Researcher: The binder covers a mostly helical surface of a DUF1798 family protein from Kurthia, along with an adjoining loop.

The target sequence is: MLKELTTTLYLECDRSYERFMNIREQQQDADFYTEVKPYADEVHAKLKKWKELSKQFIETNHPKYLHMSQVEHASDAMEQFVVQSFYVKTSKKRFIQSIQSTKFTFETYLRTLEEVQHDSRKKDS

The starting design, a 94-residue minibinder, is: MTAEELQAKLTEKARAAMRKRRELGLSPRDVFNELLAAVKPIAKDLAQSERGDRLNALAITREGFIIQITVSKGADDDDDPDSGVVVNVFVADQ

The predicted pose of the binder on its target:
Amino acid sequence: MLKELTTTLYLECDRSYERFMNIREQQQDADFYTEVKPYADEVHAKLKKWKELSKQFIETNHPKYLHMSQVEHASDAMEQFVVQSFYVKTSKKRFIQSIQSTKFTFETYLRTLEEVQHDSRKKDS
Amino acid sequence: MTAEELQAKLTEKARAAMRKRRELGLSPRDVFNELLAAVKPIAKDLAQSERGDRLNALAITREGFIIQITVSKGADDDDDPDSGVVVNVFVADQ
């Protein structure tokens, strides 16, 4: 559940990047009510659940390289950039900065999940 | 300069900022500003490199002070003169 949700959100970084590049090429913003809001609401709901699950995961496992502040930062970034990706006037520099930082957090997260999963198998006695 | 050498330089800048924070009691904002200045030469070198598209550094204390840095090549063909290389610095104190 957590690994699948984390992977889905990690893939959204690339989807948001590609969406933004397509919007810039087209030079036409998406419609807020028919396109932006329904999509963003779904991503925002996933981020809320991801934060709840992440808090439990971190409190249980105390991972060395993952703290809740990184999770909160990545969530806040994605909440914003998923919406921003639909608009031509979004600053390209700030948008790419936000996505690249968030991707690094997700990559760190996924490595952490693999390490915890691997260590749990070794304790199967 | 190779991507590996640039990565090592970025990691050392993060570690040096963490040491300076400990020694001088710097706030997260002070560390952030220190890192922005320190990382600029590395970003310039990455922009001029034929190889390597992203550098990452993470430093965390056991008390939860966090430095996270990304430096990446951006889009190369837009109207933004800064689009060649982008830097993000995240500093938090838990």

How do they meet?

Modeller: The structures and binding effects here are all computational predictions, with no experimental measurements behind them. The binder lays a sheet across the target. Its L58, I60 and I66 cover target loop residues Y65 and H67, while its N56, L58, Q68 and T70 gather around target F104. Binder Q68 and N88 hydrogen-bond to target S101, and binder R54 forms a salt bridge with target E107.

Researcher: What does the binder mutation I66Y do?

Modeller: I66, on strand 3, rests against target H67 and Q70. The variant ranks far lower than the starting design and has no reliable bound position. A tyrosine ring is probably too bulky for this spot.

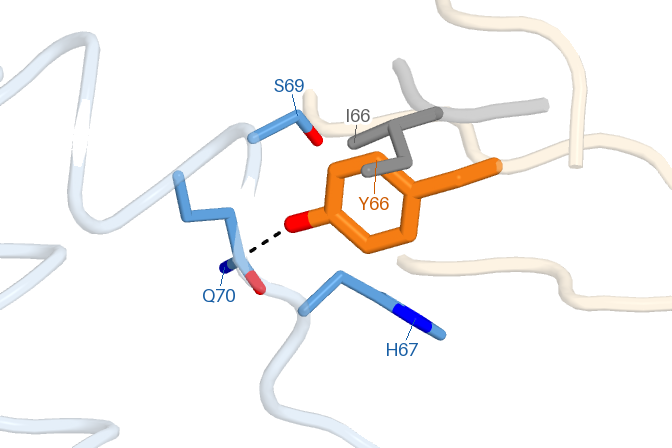
I66Y with target H67, S69 and Q70, showing the old side chain in gray, the new one in orange and target residues in blue. The close-ups each come from a single predicted structure, whose polar contacts are dashed; a bond that most other predictions lack is treated as absent in the text.

Researcher: What about T70Y, on the same strand?

Modeller: T70 lies against target F104. The mutation is computed to be strongly unfavorable, and the binder's placement becomes uncertain. Aromatic rings can stack well, but a gap that suits threonine may leave no room for one.

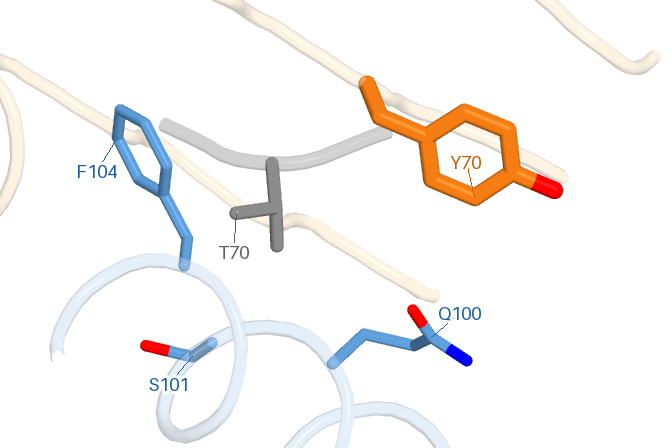
T70Y laid onto the earlier design's pose, with target Q100, S101 and F104.

Researcher: How does L46I fare?

Modeller: L46 is on strand 1 and makes no lasting contact with the target. Isoleucine ranks lower, with no dependable docking, so the starting design stays. The contacts don't explain this result.

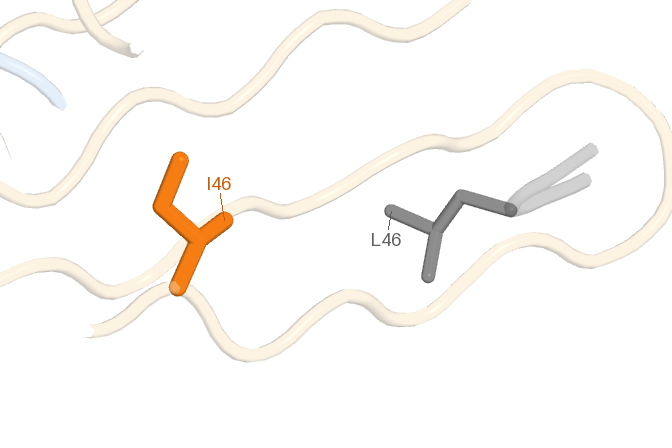
L46I laid onto the earlier design's pose, with no target residue close enough to draw.

Researcher: And I66V?

Modeller: This trims a methyl group from the isoleucine that meets target H67 and Q70. It ranks far higher than the start and becomes the best design so far. Valine keeps those partners, and binder F90 gains a contact with target S69. My inference is that a smaller side chain lets the sheet settle closer, which also fits the result for tyrosine.

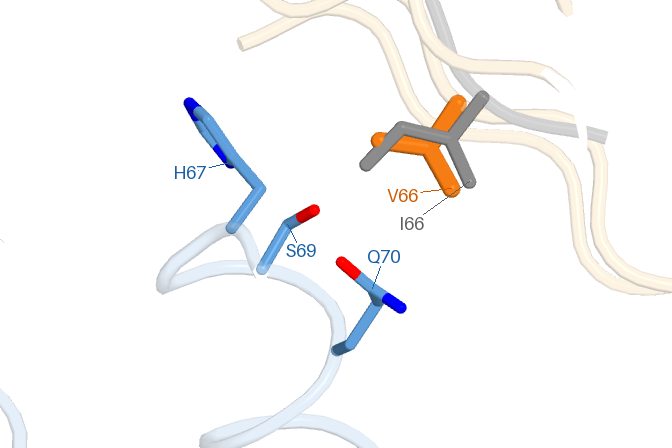
I66V with target H67, S69 and Q70.

Researcher: With V66 carried forward, what does S49Y do?

Modeller: S49, on strand 1, has no regular partner on the target. This trial ranks far lower than the best design so far. Tyrosine finds no partner either, while binder T70 loses target F104 and binder F90 loses target S69. The large ring may disturb the sheet's shape or seating from a distance.

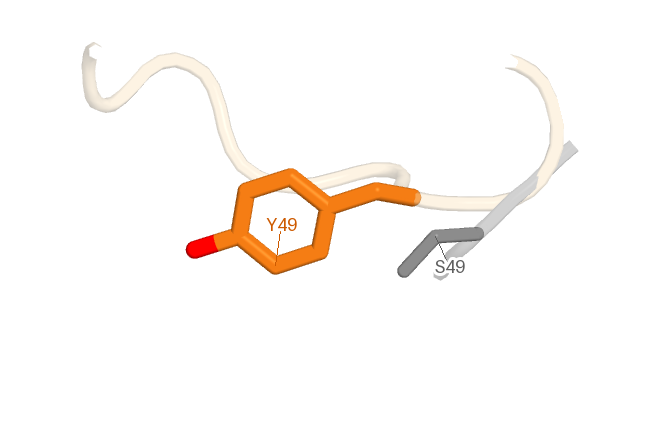
S49Y, with no target residue near enough to show.

Researcher: What happens with V87Q?

Modeller: V87, on strand 4, hydrogen-bonds through its backbone to target Q97. Glutamine is computed to be strongly favorable, making I66V/V87Q the best design so far. The backbone bond persists, and the changes come elsewhere. Binder D45 gains a salt bridge to target K64, and binder R51 now lies against target E107 and pairs with its charge. Meanwhile, binder Q68 gives up its hydrogen bonding to target S101, and binder S72 leaves target Q100. Since the new side chain adds no contact itself, the benefit seems indirect, perhaps a shift in seating that brings opposite charges together.

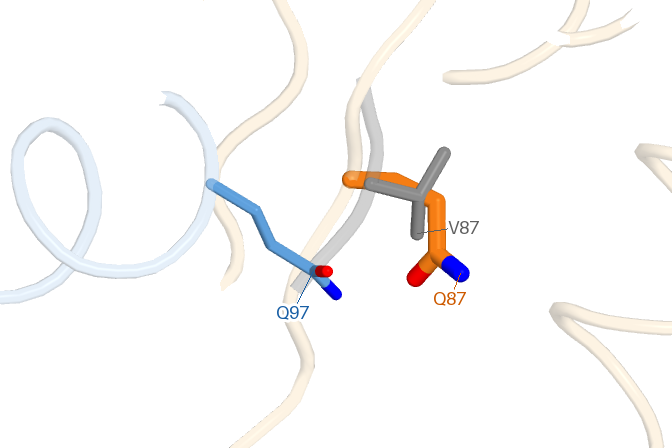
V87Q with target Q97.

Researcher: Building on I66V/V87Q, how does D93R compare?

Modeller: D93 sits in a loop at the binder's C-terminal end, its backbone hydrogen-bonded to target S69. Arginine ranks far lower, and no clear binding arrangement emerges. A backbone bond could in principle survive the swap, so that contact alone is no explanation. Reversing the charge or lengthening the side chain may unsettle the tail.

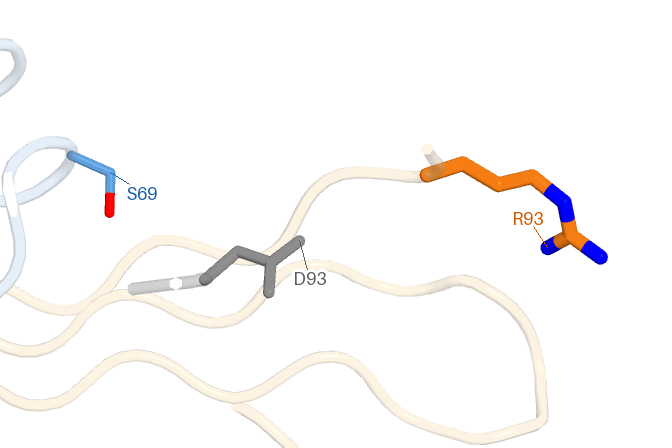
D93R laid onto the earlier design's pose, with target S69.

Researcher: What is the prediction for A57Y?

Modeller: A57, on strand 2, only grazes target F104. Tyrosine is computed to be highly unfavorable, leaving the complex poorly defined. Side chains alternate sides along a strand, and binder N56 and L58 both face the target. Position 57 therefore probably points into the binder, where a ring could crowd the fold.

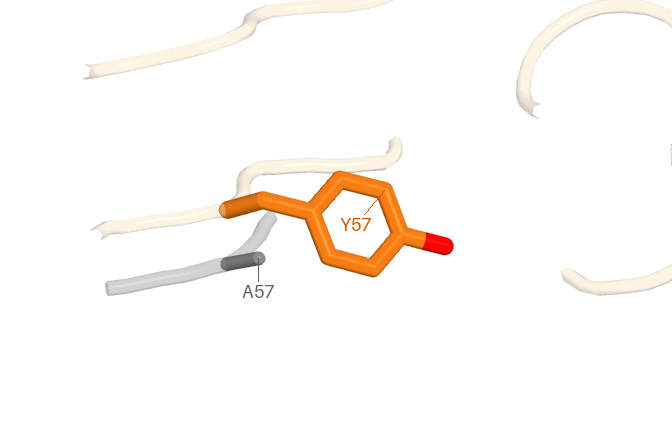
A57Y, with no target residue close enough to draw.

Researcher: And N56R, next door?

Modeller: N56 leans on target F104. The design ranks far lower with arginine, and its contacts can't be assigned with confidence. Although target E107 offers a negative charge nearby, target R111 is also close. Repulsion there, or extra length beside F104, could outweigh any attraction.

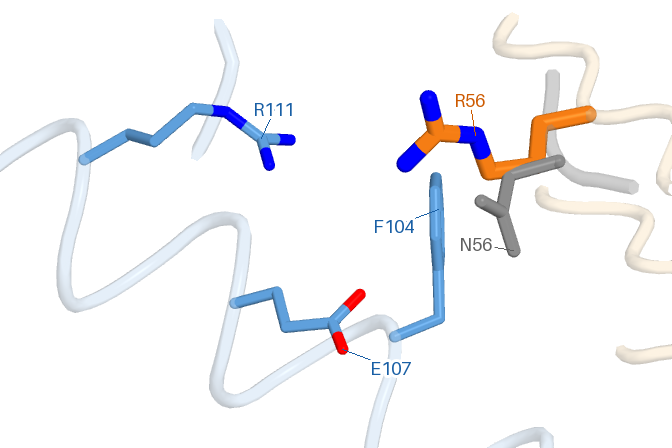
N56R with target F104, E107 and R111.

Researcher: What does R51V change?

Modeller: R51 reaches from strand 1 to lie along target E107 and form a salt bridge with it. The mutation is computed to be very unfavorable, with no trustworthy placement of the binder. Valine generally suits strands, but it has neither the reach nor the charge for that pairing, which likely accounts for the drop.

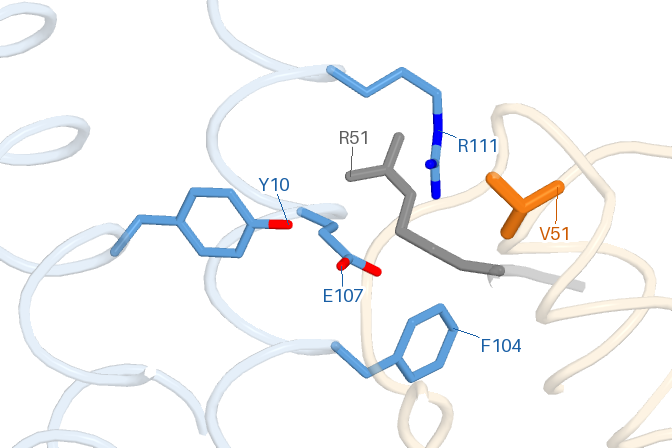
R51V laid onto the earlier design's pose, with target Y10, F104, E107 and R111.

Researcher: How about Q68L?

Modeller: In the best design so far, Q68 on strand 3 hydrogen-bonds to target Q70 and T105 while touching target F104. Leucine ranks far lower and gives no settled complex. It might still offer the ring a nonpolar surface, but it cannot replace the amide's hydrogen bonds, so it may leave polar target groups buried without partners.

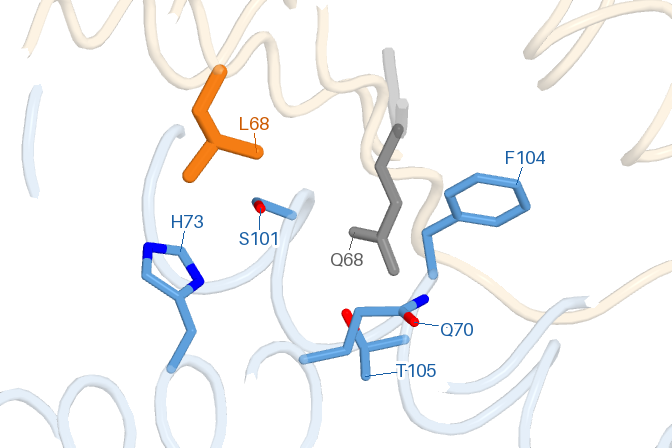
Q68L laid onto the earlier design's pose, with target Q70, H73, S101, F104 and T105.

Researcher: Where does F90A come out?

Modeller: F90, on strand 4, spreads its ring over target S69, Q70 and H73. Alanine is computed to be strongly unfavorable, and the docking becomes unreliable. Even polar residues offer surfaces for a ring to lie on, and a methyl group presumably covers too little of this patch.

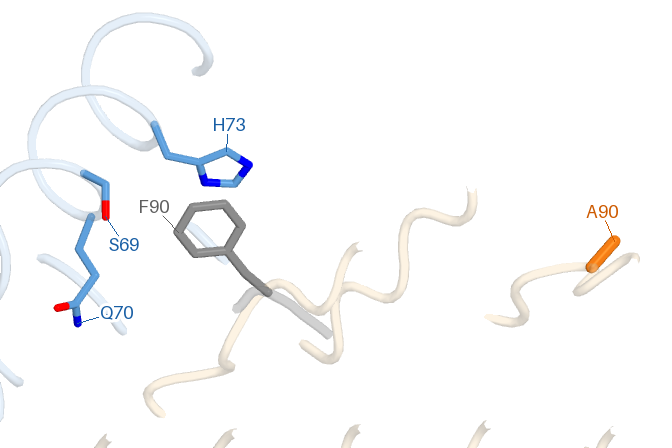
F90A laid onto the earlier design's pose, with target S69, Q70 and H73.

Researcher: What about Q94S, at the binder's C-terminus?

Modeller: Q94 hydrogen-bonds to target H67 in the starting design but only brushes it in the best design so far. With serine the design ranks far lower and lacks a convincing bound position. So faint a contact doesn't account for so large an effect.

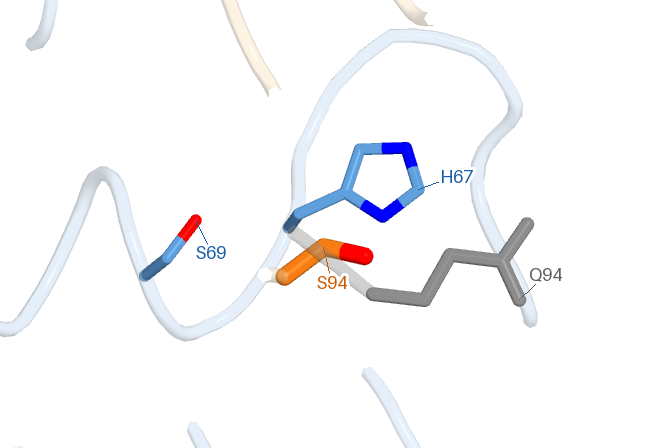
Q94S with target H67 and S69.

Researcher: How does A75V do?

Modeller: A75 is in a binder loop, nestled against target K92. Valine is computed to be highly unfavorable, and it is unclear where the binder would sit. The branched side chain may crowd the target, or it may resist the backbone shape this loop needs.

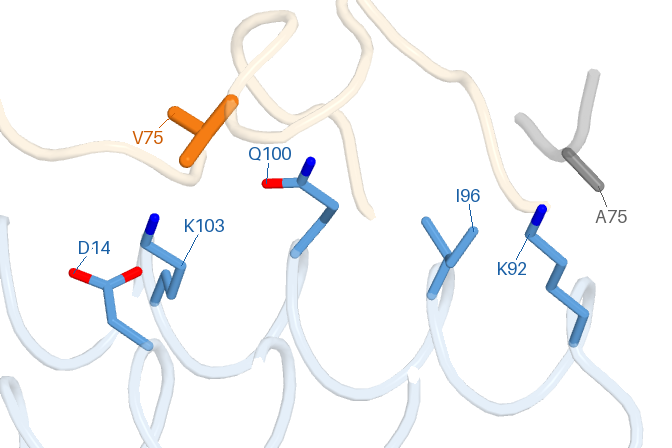
A75V laid onto the earlier design's pose, with target D14, K92, I96, Q100 and K103.

Researcher: What happens with V66L?

Modeller: V66 now touches target Y65, H67 and Q70. Leucine ranks far lower, without a well-defined interface. Valine thus outranks isoleucine, leucine and tyrosine, all of them larger. That suggests a tight site, and valine's branching close to the backbone may also help hold the strand.

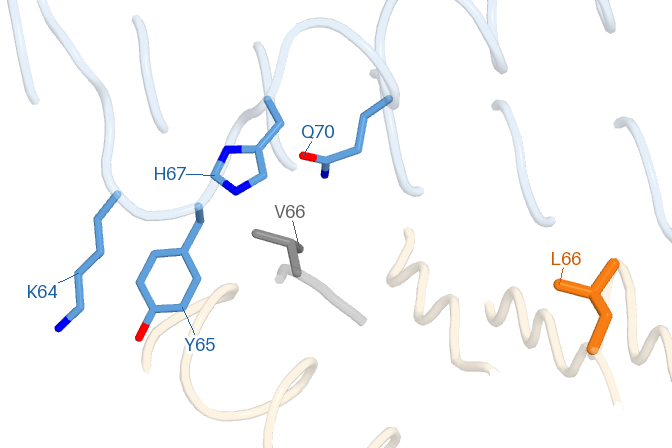
V66L laid onto the earlier design's pose, with target K64, Y65, H67 and Q70.

Researcher: And N88L?

Modeller: N88, on strand 4, sits against target S101 and hydrogen-bonds to it. The swap is computed to be very unfavorable, and no dependable contacts can be read from it. Leucine is roughly similar in shape but has no polar group for the serine hydroxyl, so the missing hydrogen bond is a plausible cause.

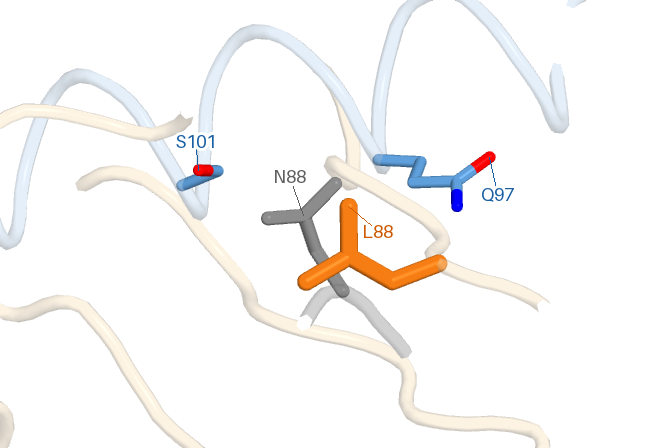
N88L laid onto the earlier design's pose, with target Q97 and S101.

Researcher: What does A57L give?

Modeller: This again replaces the strand 2 alanine that has only a glancing contact with target F104. The trial ranks far lower than the best design so far, with the binder's position left in doubt. Leucine and tyrosine both fare poorly here, which points to a lack of room, probably within the binder itself.

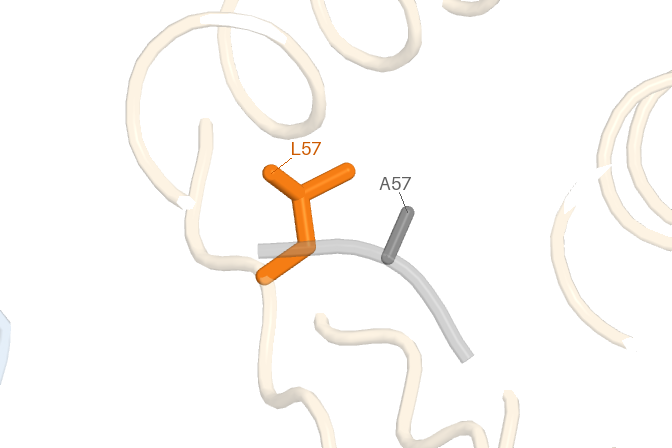
A57L laid onto the earlier design's pose, with no target residue near enough to show.

Researcher: Which design is best overall?

Modeller: It is I66V/V87Q, which ranks far higher than the start and has a confidently predicted interface.

Its sequence is: MTAEELQAKLTEKARAAMRKRRELGLSPRDVFNELLAAVKPIAKDLAQSERGDRLNALAITREGFVIQITVSKGADDDDDPDSGVVQNVFVADQ

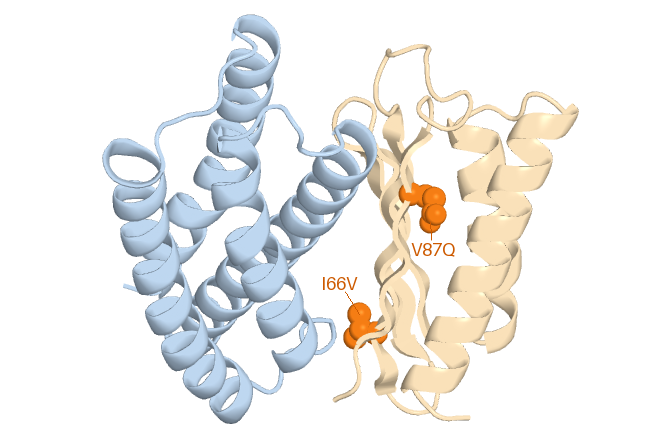
The whole final complex, with the target in pale blue, the binder in pale orange and the side chains changed by I66V/V87Q as orange spheres.

Researcher: So what does this target want from a binder?

Modeller: The predictions favor a closely fitting sheet. Target F104 is surrounded by binder N56, L58, Q68 and T70, and the target loop around Y65 is covered by binder L58, I60 and V66. Compact valine is the best of the residues tried at binder position 66, whereas position 90 favors a broad ring over target S69, Q70 and H73.

They also favor polar partners for the target's polar groups: the amide of binder Q68 for target Q70 and T105, and that of binder N88 for target S101. A long, positive side chain at binder position 51 suits target E107. Binder R54 also pairs with that glutamate, and binder D45 with target K64, though no trial tests either. Glutamine is preferred to valine at binder position 87, apparently for indirect reasons.

The predictions disfavor added bulk at binder positions 56, 57, 66, 70 and 75, and leucine in place of the hydrogen-bonding amides. They also favor keeping binder L46, S49, D93 and Q94, so a side chain with little or no target contact should not be assumed free to change.